# Editing a minibinder against a Syntrophus methyltransferase domain protein

The target was a methyltransferase domain protein from Syntrophus.

Target sequence: MGKPGISDYDEYWDDRIERKHYQYTDVHRKIVEVAKGVLGNEQARVLDCGVGPGHVYRELSKLYEAYGLEISEKVFSLYRFDTSRIQIWDLNNGLPPFDPPLDLIIASRIIHHLADPIGFLGHVRTNLRKKGWFIGVIPNICYYHHRIKFLLGQFPPISGAHVNFQTGPTFEKMVASQGFALRQLTTPKKTIRAKFWPTVFSQDLIYVFQKSDP

Starting binder sequence: MSKKDRKELEKLFNKAERKVVKELRKSGGSGKKSSEEVEKALDKQFKVIDEFIEKVIKEEKEKEKKQ

In silico complex, binder last:
């Protein structure tokens, strides 16, 4: 009985739907679009880290050999996931091994919750084939609304406890340092401001990286 | 998307930020401002920024045609 009651859960869920429902839908749609862009019609093995309701996983499983990881047993049972492809996993332990290596790994809005994002990226690299793809989606701490709040000496309206905040540039630099090359930065947000300057005008940043050699 | 255009956009936005923060500090002593108040204060400034971005995009398209 460590969790709040049903009303607390309903309140969080309602708030997410009201504030973020469109953005969650646009974020998922954009991730799928970008994934298809880098994989094309080729046979590919794809991992979705933090499946959630399964929006990205489900769309990709129509075209590719898709796998998923999710920490919440509640979410797992609620959406009746296929246990042959989706397993319960705590990403703070990195990734389980995949053999053969994957073509694409997606981490959507999970890296800022991890205690050791550098270690996680090492597991991502190990589980990707040569020239494999990593799509990372982060909440943007430098979103214009948050900037105004910080200048007022206030904490921005960010839900939940987050342990690793990133700007666009700091995230890019961190991932690149782990043997990845940036190929694309895009945004689910449709405004001209967000498309032109996403690191300020987009709440979510969608980064596409490719594994670098040696 | 020249470096000059990016720096000008940054100047425009930084100026808008300071103006909005100054306005919000004057109007509210209670400290906490709702998301709606912040967005409303920024609406006027976004028109200027959008106009600049439209200008930059139009200029880039003209340059691409001429190569």
């Amino acid at each position: 009985m460590g969790k709040p009651g049903i009303s607390d859960y309903d309140e969080y869920w309602d708030d997410r739907i009201e504030r973020k429902h469109y953005q969650y839908t646009d974020v998922h749609r954009k991730i799928v679009e970008v994934a298809k862009g880098v994989l094309g019609n080729e046979q590919a093995r794809v991992l979705d880290c933090g499946v959630g309701p399964g929006h990205v996983y489900r769309e990709l499983s129509k075209l590719y050999e898709a796998y998923g990881l999710e920490i919440s047993e509640k979410v797992f049972s609620l959406y009746r996931f296929d246990t042959s492809r989706i397993q319960i996993w705590d990403l703070n332990n990195g990734l389980p091994p995949f053999d053969p290596p994957l073509d694409l790994i997606i981490a959507s809005r999970i890296i800022h919750h991890l205690a050791d994002p550098i270690g996680f990226l090492g597991h991502v690299r190990t589980n990707l084939r040569k020239k494999g793809w990593f799509i990372g989606v982060i909440p943007n701490i430098c979103y214009y609304h948050h900037r105004i709040k910080f200048l007022l000496g206030q904490f921005p309206p960010i839900s939940g406890a987050h342990v690793n905040f990133q700007t666009g540039p700091t995230f890019e630099k961190m991932v690149a340092s782990q043997g990845f090359a940036l190929r694309q930065l895009t945004t689910p947000k449709k405004t001209i401001r967000a498309k032109f300057w996403p690191t300020v005008f987009s709440q979510d940043l969608i980064y596409v990286f490719q594994k670098s050699d040696p | 998307m020249s470096k000059k255009d990016r720096k000008e956009l940054e100047k425009l936005f930084n100026k808008a930020e300071r103006k909005v923060v100054k306005e919000l500090r004057k109007s509210g002593g209670s400290g906490k401002k709702s998301s709606e108040e912040v967005e409303k204060a920024l609406d006027k400034q976004f028109k200027v920024i959008d106009e600049f971005i439209e200008k930059v995009i139009k200029e880039e398209k003209e340059k691409e045609k001429k190569q």

All structures and outcomes here were predicted, not measured, and real binding may differ.

## Step 1: Met1Tyr and Leu24Thr

The binder's terminal Met1 lay against target Phe196, and Leu24, in its first helix, against target Leu152. With Met1Tyr and Leu24Thr, predicted affinity fell below that of the starting design, which remained the incumbent. Both new residues kept these partners, though the small, polar threonine may have covered Leu152 less well.

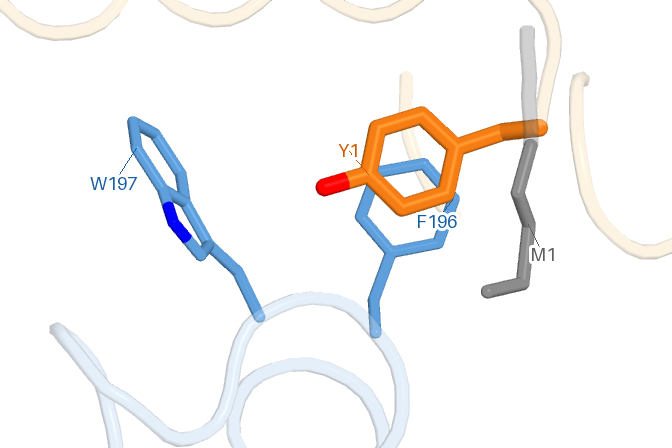
Met1Tyr with target Phe196 and Trp197, showing the old side chain in gray, the new in orange and the target residues in blue. In every panel, a dashed line is a polar contact in that particular model; the text counts only contacts that most of the models share.

## Step 2: Met1Glu, Arg25Phe and Phe46Asp

These edits replaced Met1, beside target Phe196; Arg25, hydrogen-bonded to the backbone of target Leu151; and second-helix Phe46, nestled against target Tyr144, Arg193 and Phe201. The variant came out behind in the prediction and could not be placed reliably. Putting a charge into an aromatic cluster at position 46 was one plausible cost.

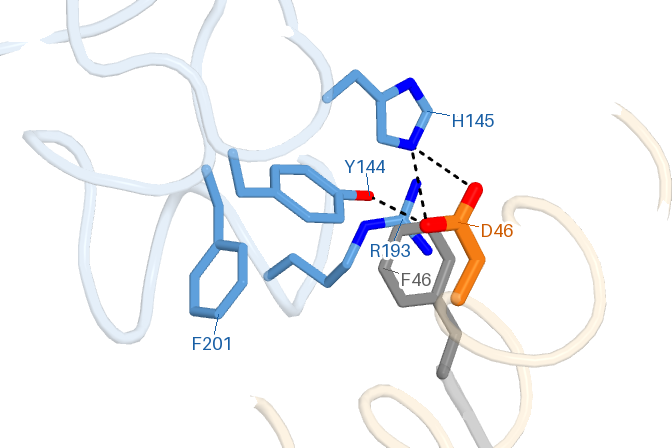
Phe46Asp with target Tyr144, His145, Arg193 and Phe201.

## Step 3: Phe13Arg and Glu39Asn

Phe13, in the binder's first helix, touched target Tyr144, Arg147, Trp197, Val200 and Phe201, while Glu39, in the second, hydrogen-bonded to Tyr144. Predicted affinity fell sharply with Phe13Arg and Glu39Asn. The new contacts were uncertain, but arginine probably suited neither the hydrophobic pocket nor the positive charge of Arg147.

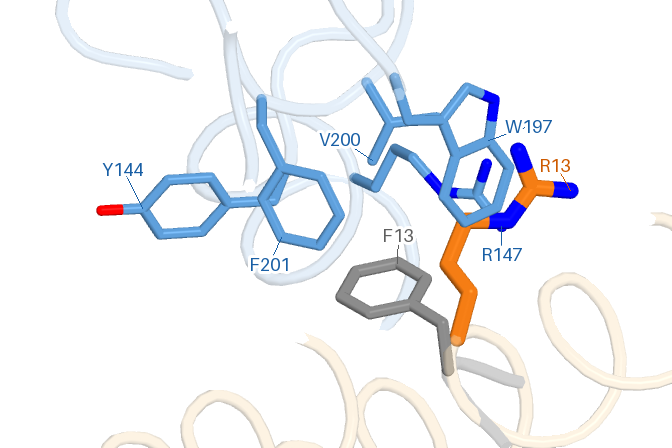
Phe13Arg, overlaid on the earlier pose, with target Tyr144, Arg147, Trp197, Val200 and Phe201.

## Step 4: Ser30Ala

Ser30Ala altered a binder loop residue with no consistent partner. Predicted affinity was essentially unchanged, and the edit was not kept. The alanine only grazed target Gln154, suggesting a peripheral position.

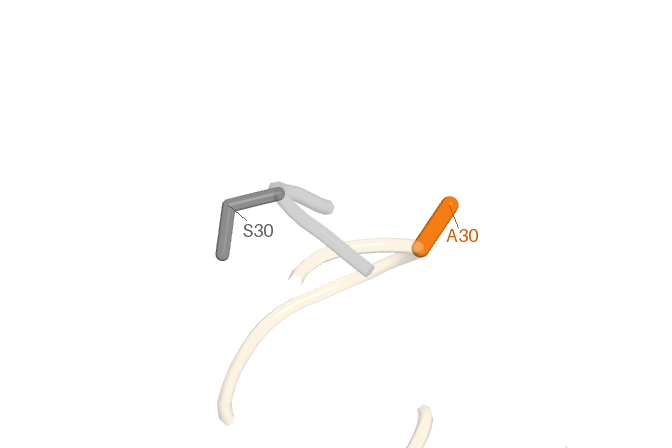
Ser30Ala, with the earlier binder overlaid on the new pose.

## Step 5: Ser35Thr, Phe46Tyr and Val56Leu

Along the binder's second helix, Ser35 brushed target His145, Phe46 met target Tyr144, Arg193 and Phe201, and Val56 rested on target Phe196. Together, the three edits were expected to reduce affinity. No dependable arrangement emerged to explain this, although burying the hydroxyl of Tyr46 may have been costly.

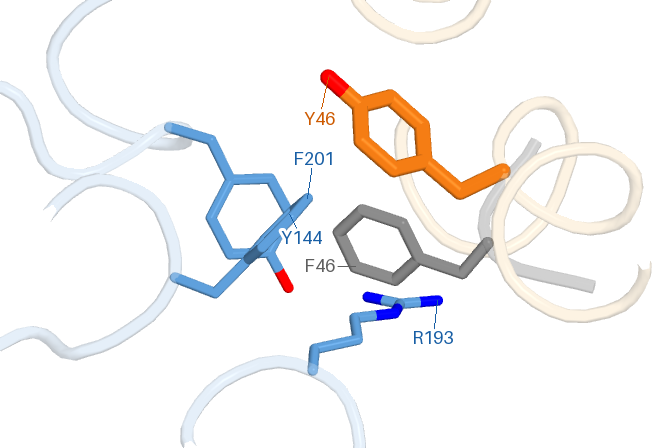
Phe46Tyr with target Tyr144, Arg193 and Phe201.

## Step 6: Met1Phe and Asp50Val

Binder Met1 touched target Phe196, while second-helix Asp50 lay against target Ile192 and formed a salt bridge with target Arg193. Predicted affinity was much lower after Met1Phe and Asp50Val. The variant's placement was uncertain, but valine cannot pair with arginine's charge, making the lost bridge a likely contributor.

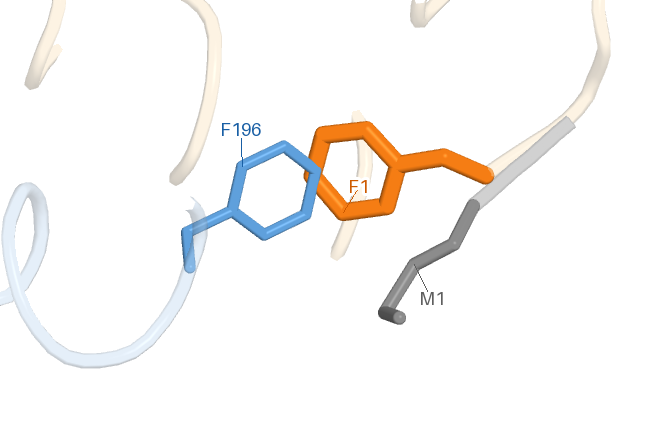
Met1Phe, overlaid on the earlier pose, with target Phe196.

## Step 7: Phe13Leu, Asn14Thr and Ile49Val

Before these edits, binder Phe13 filled the pocket around target Trp197, Asn14 hydrogen-bonded to target Arg147, and Ile49 touched target Arg193 and Phe201. The variant drew level in the prediction, and the incumbent stayed. Leu13 reached only Trp197 and Phe201, Thr14 had no lasting partner, and Val49 just skimmed Phe201. The thinner contacts did not explain the tie, though leucine at least kept the pocket hydrophobic.

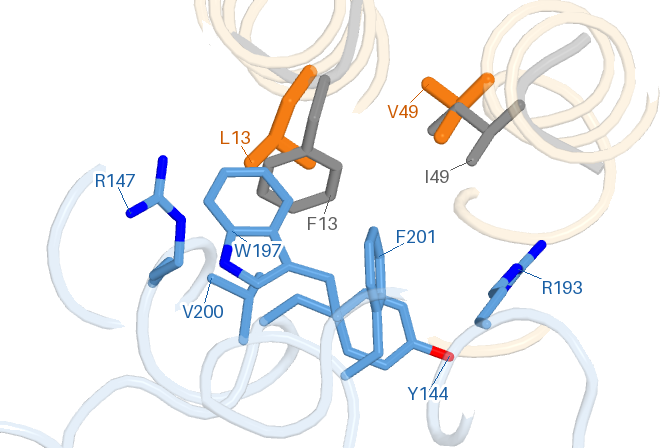
Phe13Leu and Ile49Val with target Tyr144, Arg147, Arg193, Trp197, Val200 and Phe201.

## Step 8: Ser35Asp

Ser35Asp placed an acid early in the binder's second helix, where serine had scarcely reached target His145. Predicted affinity rose, and the variant became the incumbent. Asp35 formed a salt bridge with target Lys149, the probable source of the gain. Among other shifts, binder Arg6 gained a hydrogen bond to the backbone of target Phe196, and binder Glu39 lost its bond to target Tyr144.

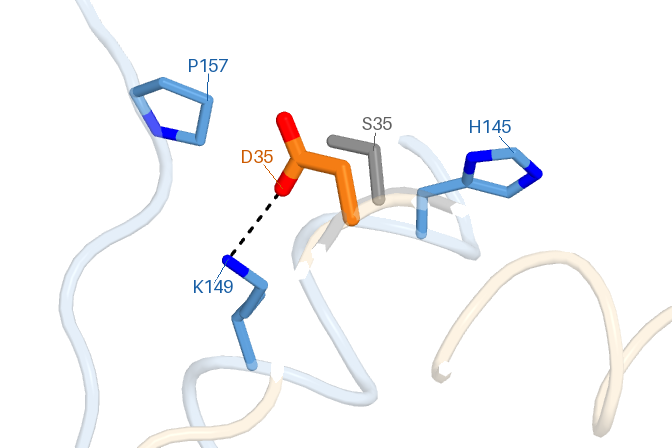
Ser35Asp with target His145, Lys149 and Pro157.

## Step 9: Glu39Phe

Binder Glu39 now rested against target His145. Exchanging it for phenylalanine was expected to reduce affinity greatly. The ring reached target His145, Ile148, Lys149 and Pro157, but broader contact apparently could not make up for losing an acid near the histidine and the positively charged lysine.

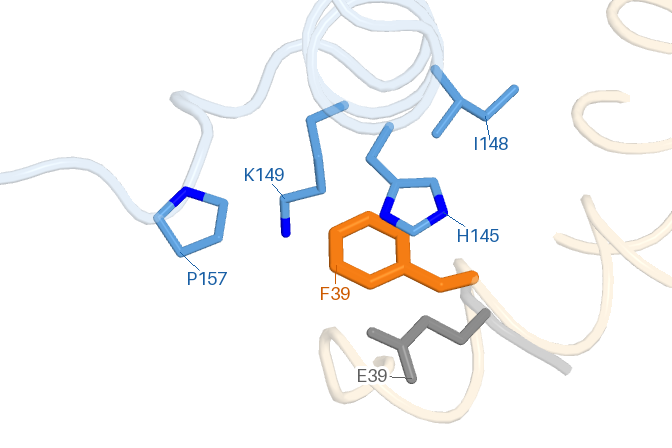
Glu39Phe with target His145, Ile148, Lys149 and Pro157.

## Step 10: Ser30Ala alongside Asp35

Ser30Ala was repeated on the incumbent carrying Asp35, where the loop serine still lacked a stable partner. Predicted affinity held steady, and serine stayed. Alanine likewise made no lasting contact, which probably explained the indifference.

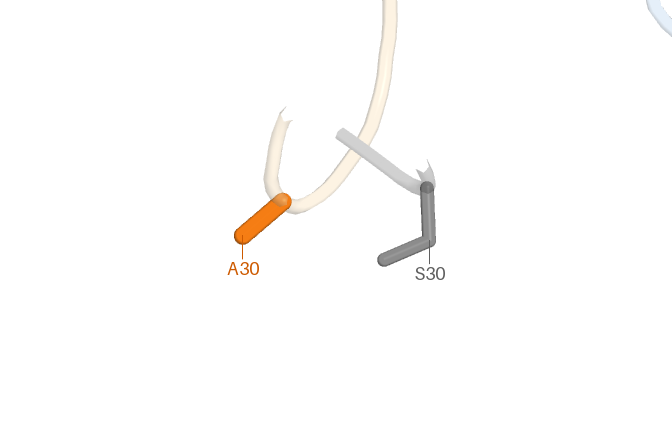
Ser30Ala, with the preceding binder overlaid on the new pose.

## Step 11: Arg25Thr and Glu39Asp

Binder Arg25 hydrogen-bonded to the backbone of target Leu151, and Glu39 touched target His145. Shortening both, through Arg25Thr and Glu39Asp, left the design behind in the prediction. Asp39 gained a hydrogen bond to His145, but Thr25 lost the backbone bond and merely brushed target Leu152. Arginine's long reach may have mattered more.

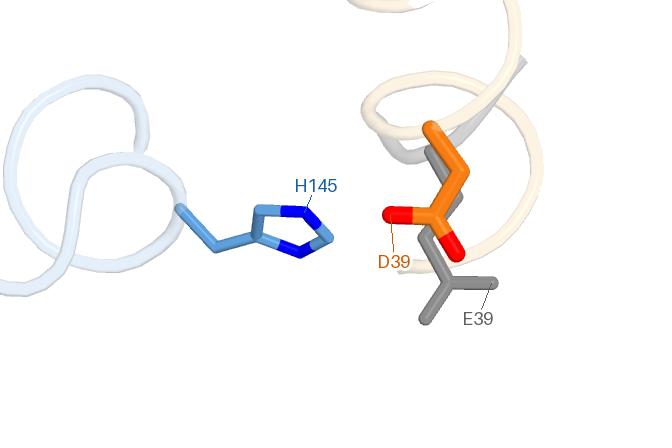
Glu39Asp with target His145.

## Step 12: Glu10Ile, Phe13Tyr and Glu17Leu

In the binder's first helix, Glu10 lay on target Trp197, Phe13 occupied its pocket, and Glu17 touched target Leu151 and formed a salt bridge with target Arg147. The three edits sent predicted affinity far lower. Ile10 stayed on Trp197, Tyr13 remained in the pocket and hydrogen-bonded to Arg147, and Leu17 touched only target Ile148. Losing both of Glu17's interactions was a plausible cause, though not an isolated one.

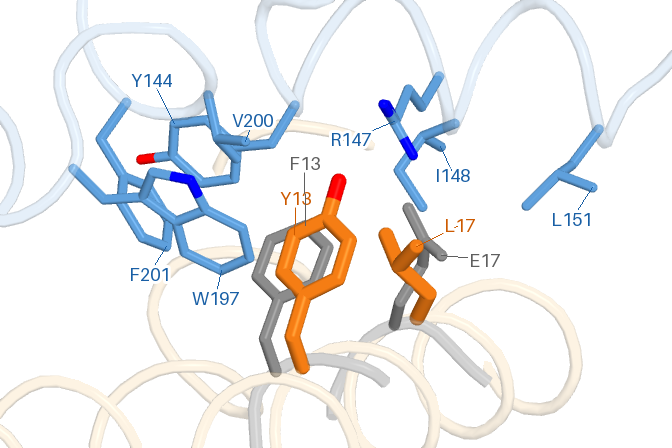
Phe13Tyr and Glu17Leu with target residues including Arg147, Ile148, Leu151 and Trp197.

## Step 13: Val38Ile and Glu39Asp

In the binder's second helix, Val38 touched target Ile148 and Lys149, and Glu39 touched target His145. With Val38Ile and Glu39Asp the design came out ahead in the prediction, and both edits were carried forward. The larger Ile38 also reached His145, while Asp39 hydrogen-bonded to both His145 and target Tyr144. Fuller packing and a shorter acid may have worked together. Since Asp39 had also appeared in step 11, it did not guarantee a gain.

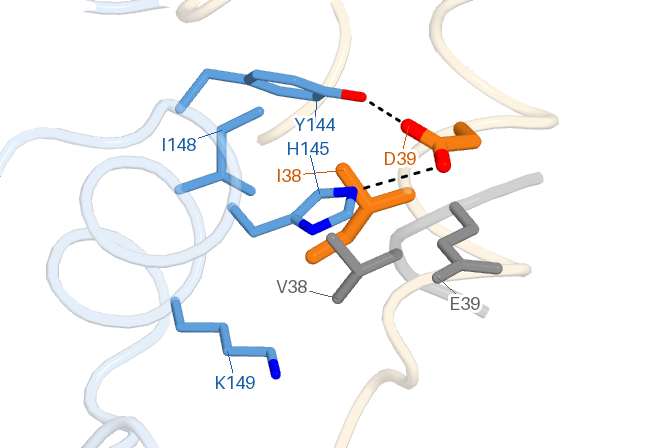
Val38Ile and Glu39Asp with target Tyr144, His145, Ile148 and Lys149.

## Step 14: Glu10Met, Phe13Tyr and Val20Ala

These first-helix edits replaced Glu10, on target Trp197; Phe13, in the adjoining pocket; and Val20, which grazed target Ile148. Predicted affinity was higher, making this variant the incumbent. All three positions kept their partners, so the contacts offered no clear reason, though methionine may have suited the tryptophan ring better than glutamate.

Tyr13 was evidently tolerated, pointing to Ile10 or Leu17 as the trouble in step 12. Yet binder Glu17 lost its salt bridge to target Arg147 here too, so that loss alone seemed insufficient to explain the earlier fall.

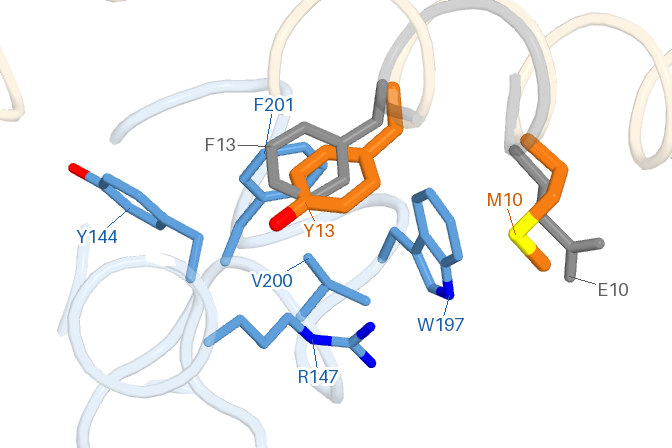
Phe13Tyr and Glu10Met with target Tyr144, Arg147, Trp197, Val200 and Phe201.

## Step 15: Gly29Leu and Lys32Arg

In the binder's loop, Gly29 had no regular partner and Lys32 lay against target Gln154. Gly29Leu and Lys32Arg put the design far behind in the prediction. Leu29 found no partner, Arg32 hardly reached Gln154, and binder Ile38 lost contact with target His145 and Ile148. Glycine permits backbone angles that leucine disfavors, so strain in the loop may have disturbed the neighboring helix.

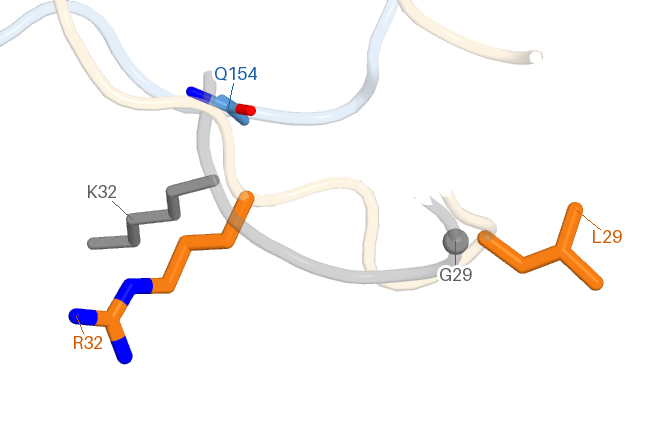
Lys32Arg and Gly29Leu with target Gln154.

## Step 16: Lys33Ala

Binder loop residue Lys33 touched target Leu152 and hydrogen-bonded through its own backbone to target Gln154. Lys33Ala left predicted affinity about where it was, and the incumbent stood. Alanine lost the Leu152 contact but kept the backbone bond, suggesting that the side chain contributed little.

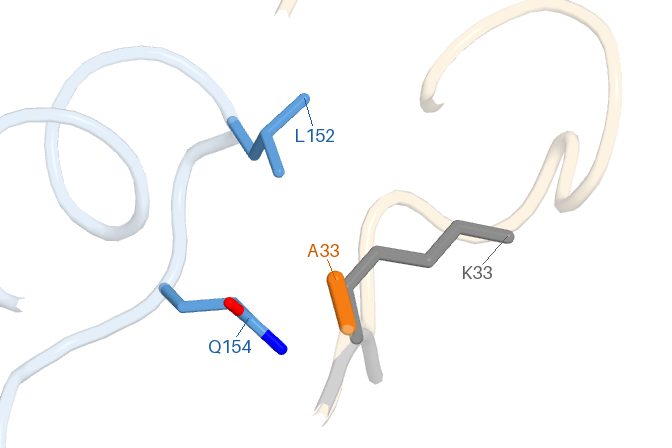
Lys33Ala with target Leu152 and Gln154.

## The final design: Glu10Met, Phe13Tyr, Val20Ala, Ser35Asp, Val38Ile and Glu39Asp

The best design came from step 14 and included the edits of steps 8 and 13. Its predicted affinity was far higher than at the start, and its interface was modelled with confidence.

Final binder sequence: MSKKDRKELMKLYNKAERKAVKELRKSGGSGKKSDEEIDKALDKQFKVIDEFIEKVIKEEKEKEKKQ

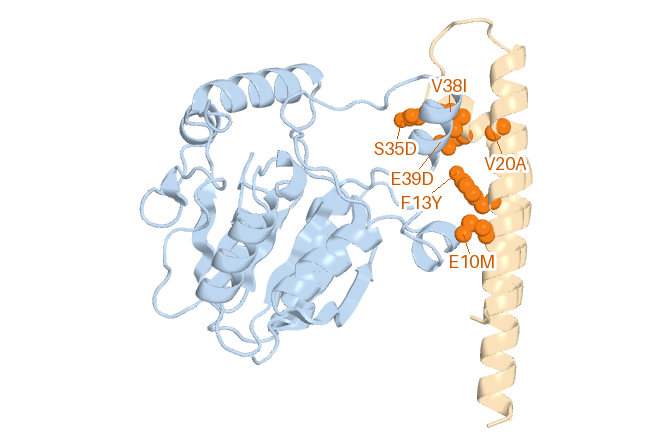
The final complex, with the target in pale blue, the binder in pale orange and side chains differing from the start as orange spheres.

The predictions favored a hydrophobic core bordered by acids. Binder position 13 accepted phenylalanine, tyrosine or leucine against target Trp197 and Phe201, with Met10 and Phe46 adjoining the same patch. Binder Leu9, Ile53, Val56 and Ile57 covered target Phe196, while Ile38 and Leu42 covered target Ile148, although most of these positions were never varied. The clearest single gain was an aspartate at 35, facing target Lys149. The favored designs also kept an acid at 39 near target His145, Asp50 opposite target Arg193, and Arg25 reaching the backbone of target Leu151.

The predictions most directly disfavored phenylalanine at 39, despite its added contacts. Evidence from combined edits, and therefore less certain, argued against charges at 13 or 46, leucine at 17, the removal of Arg25 or Asp50, and a bulky replacement for the loop's Gly29.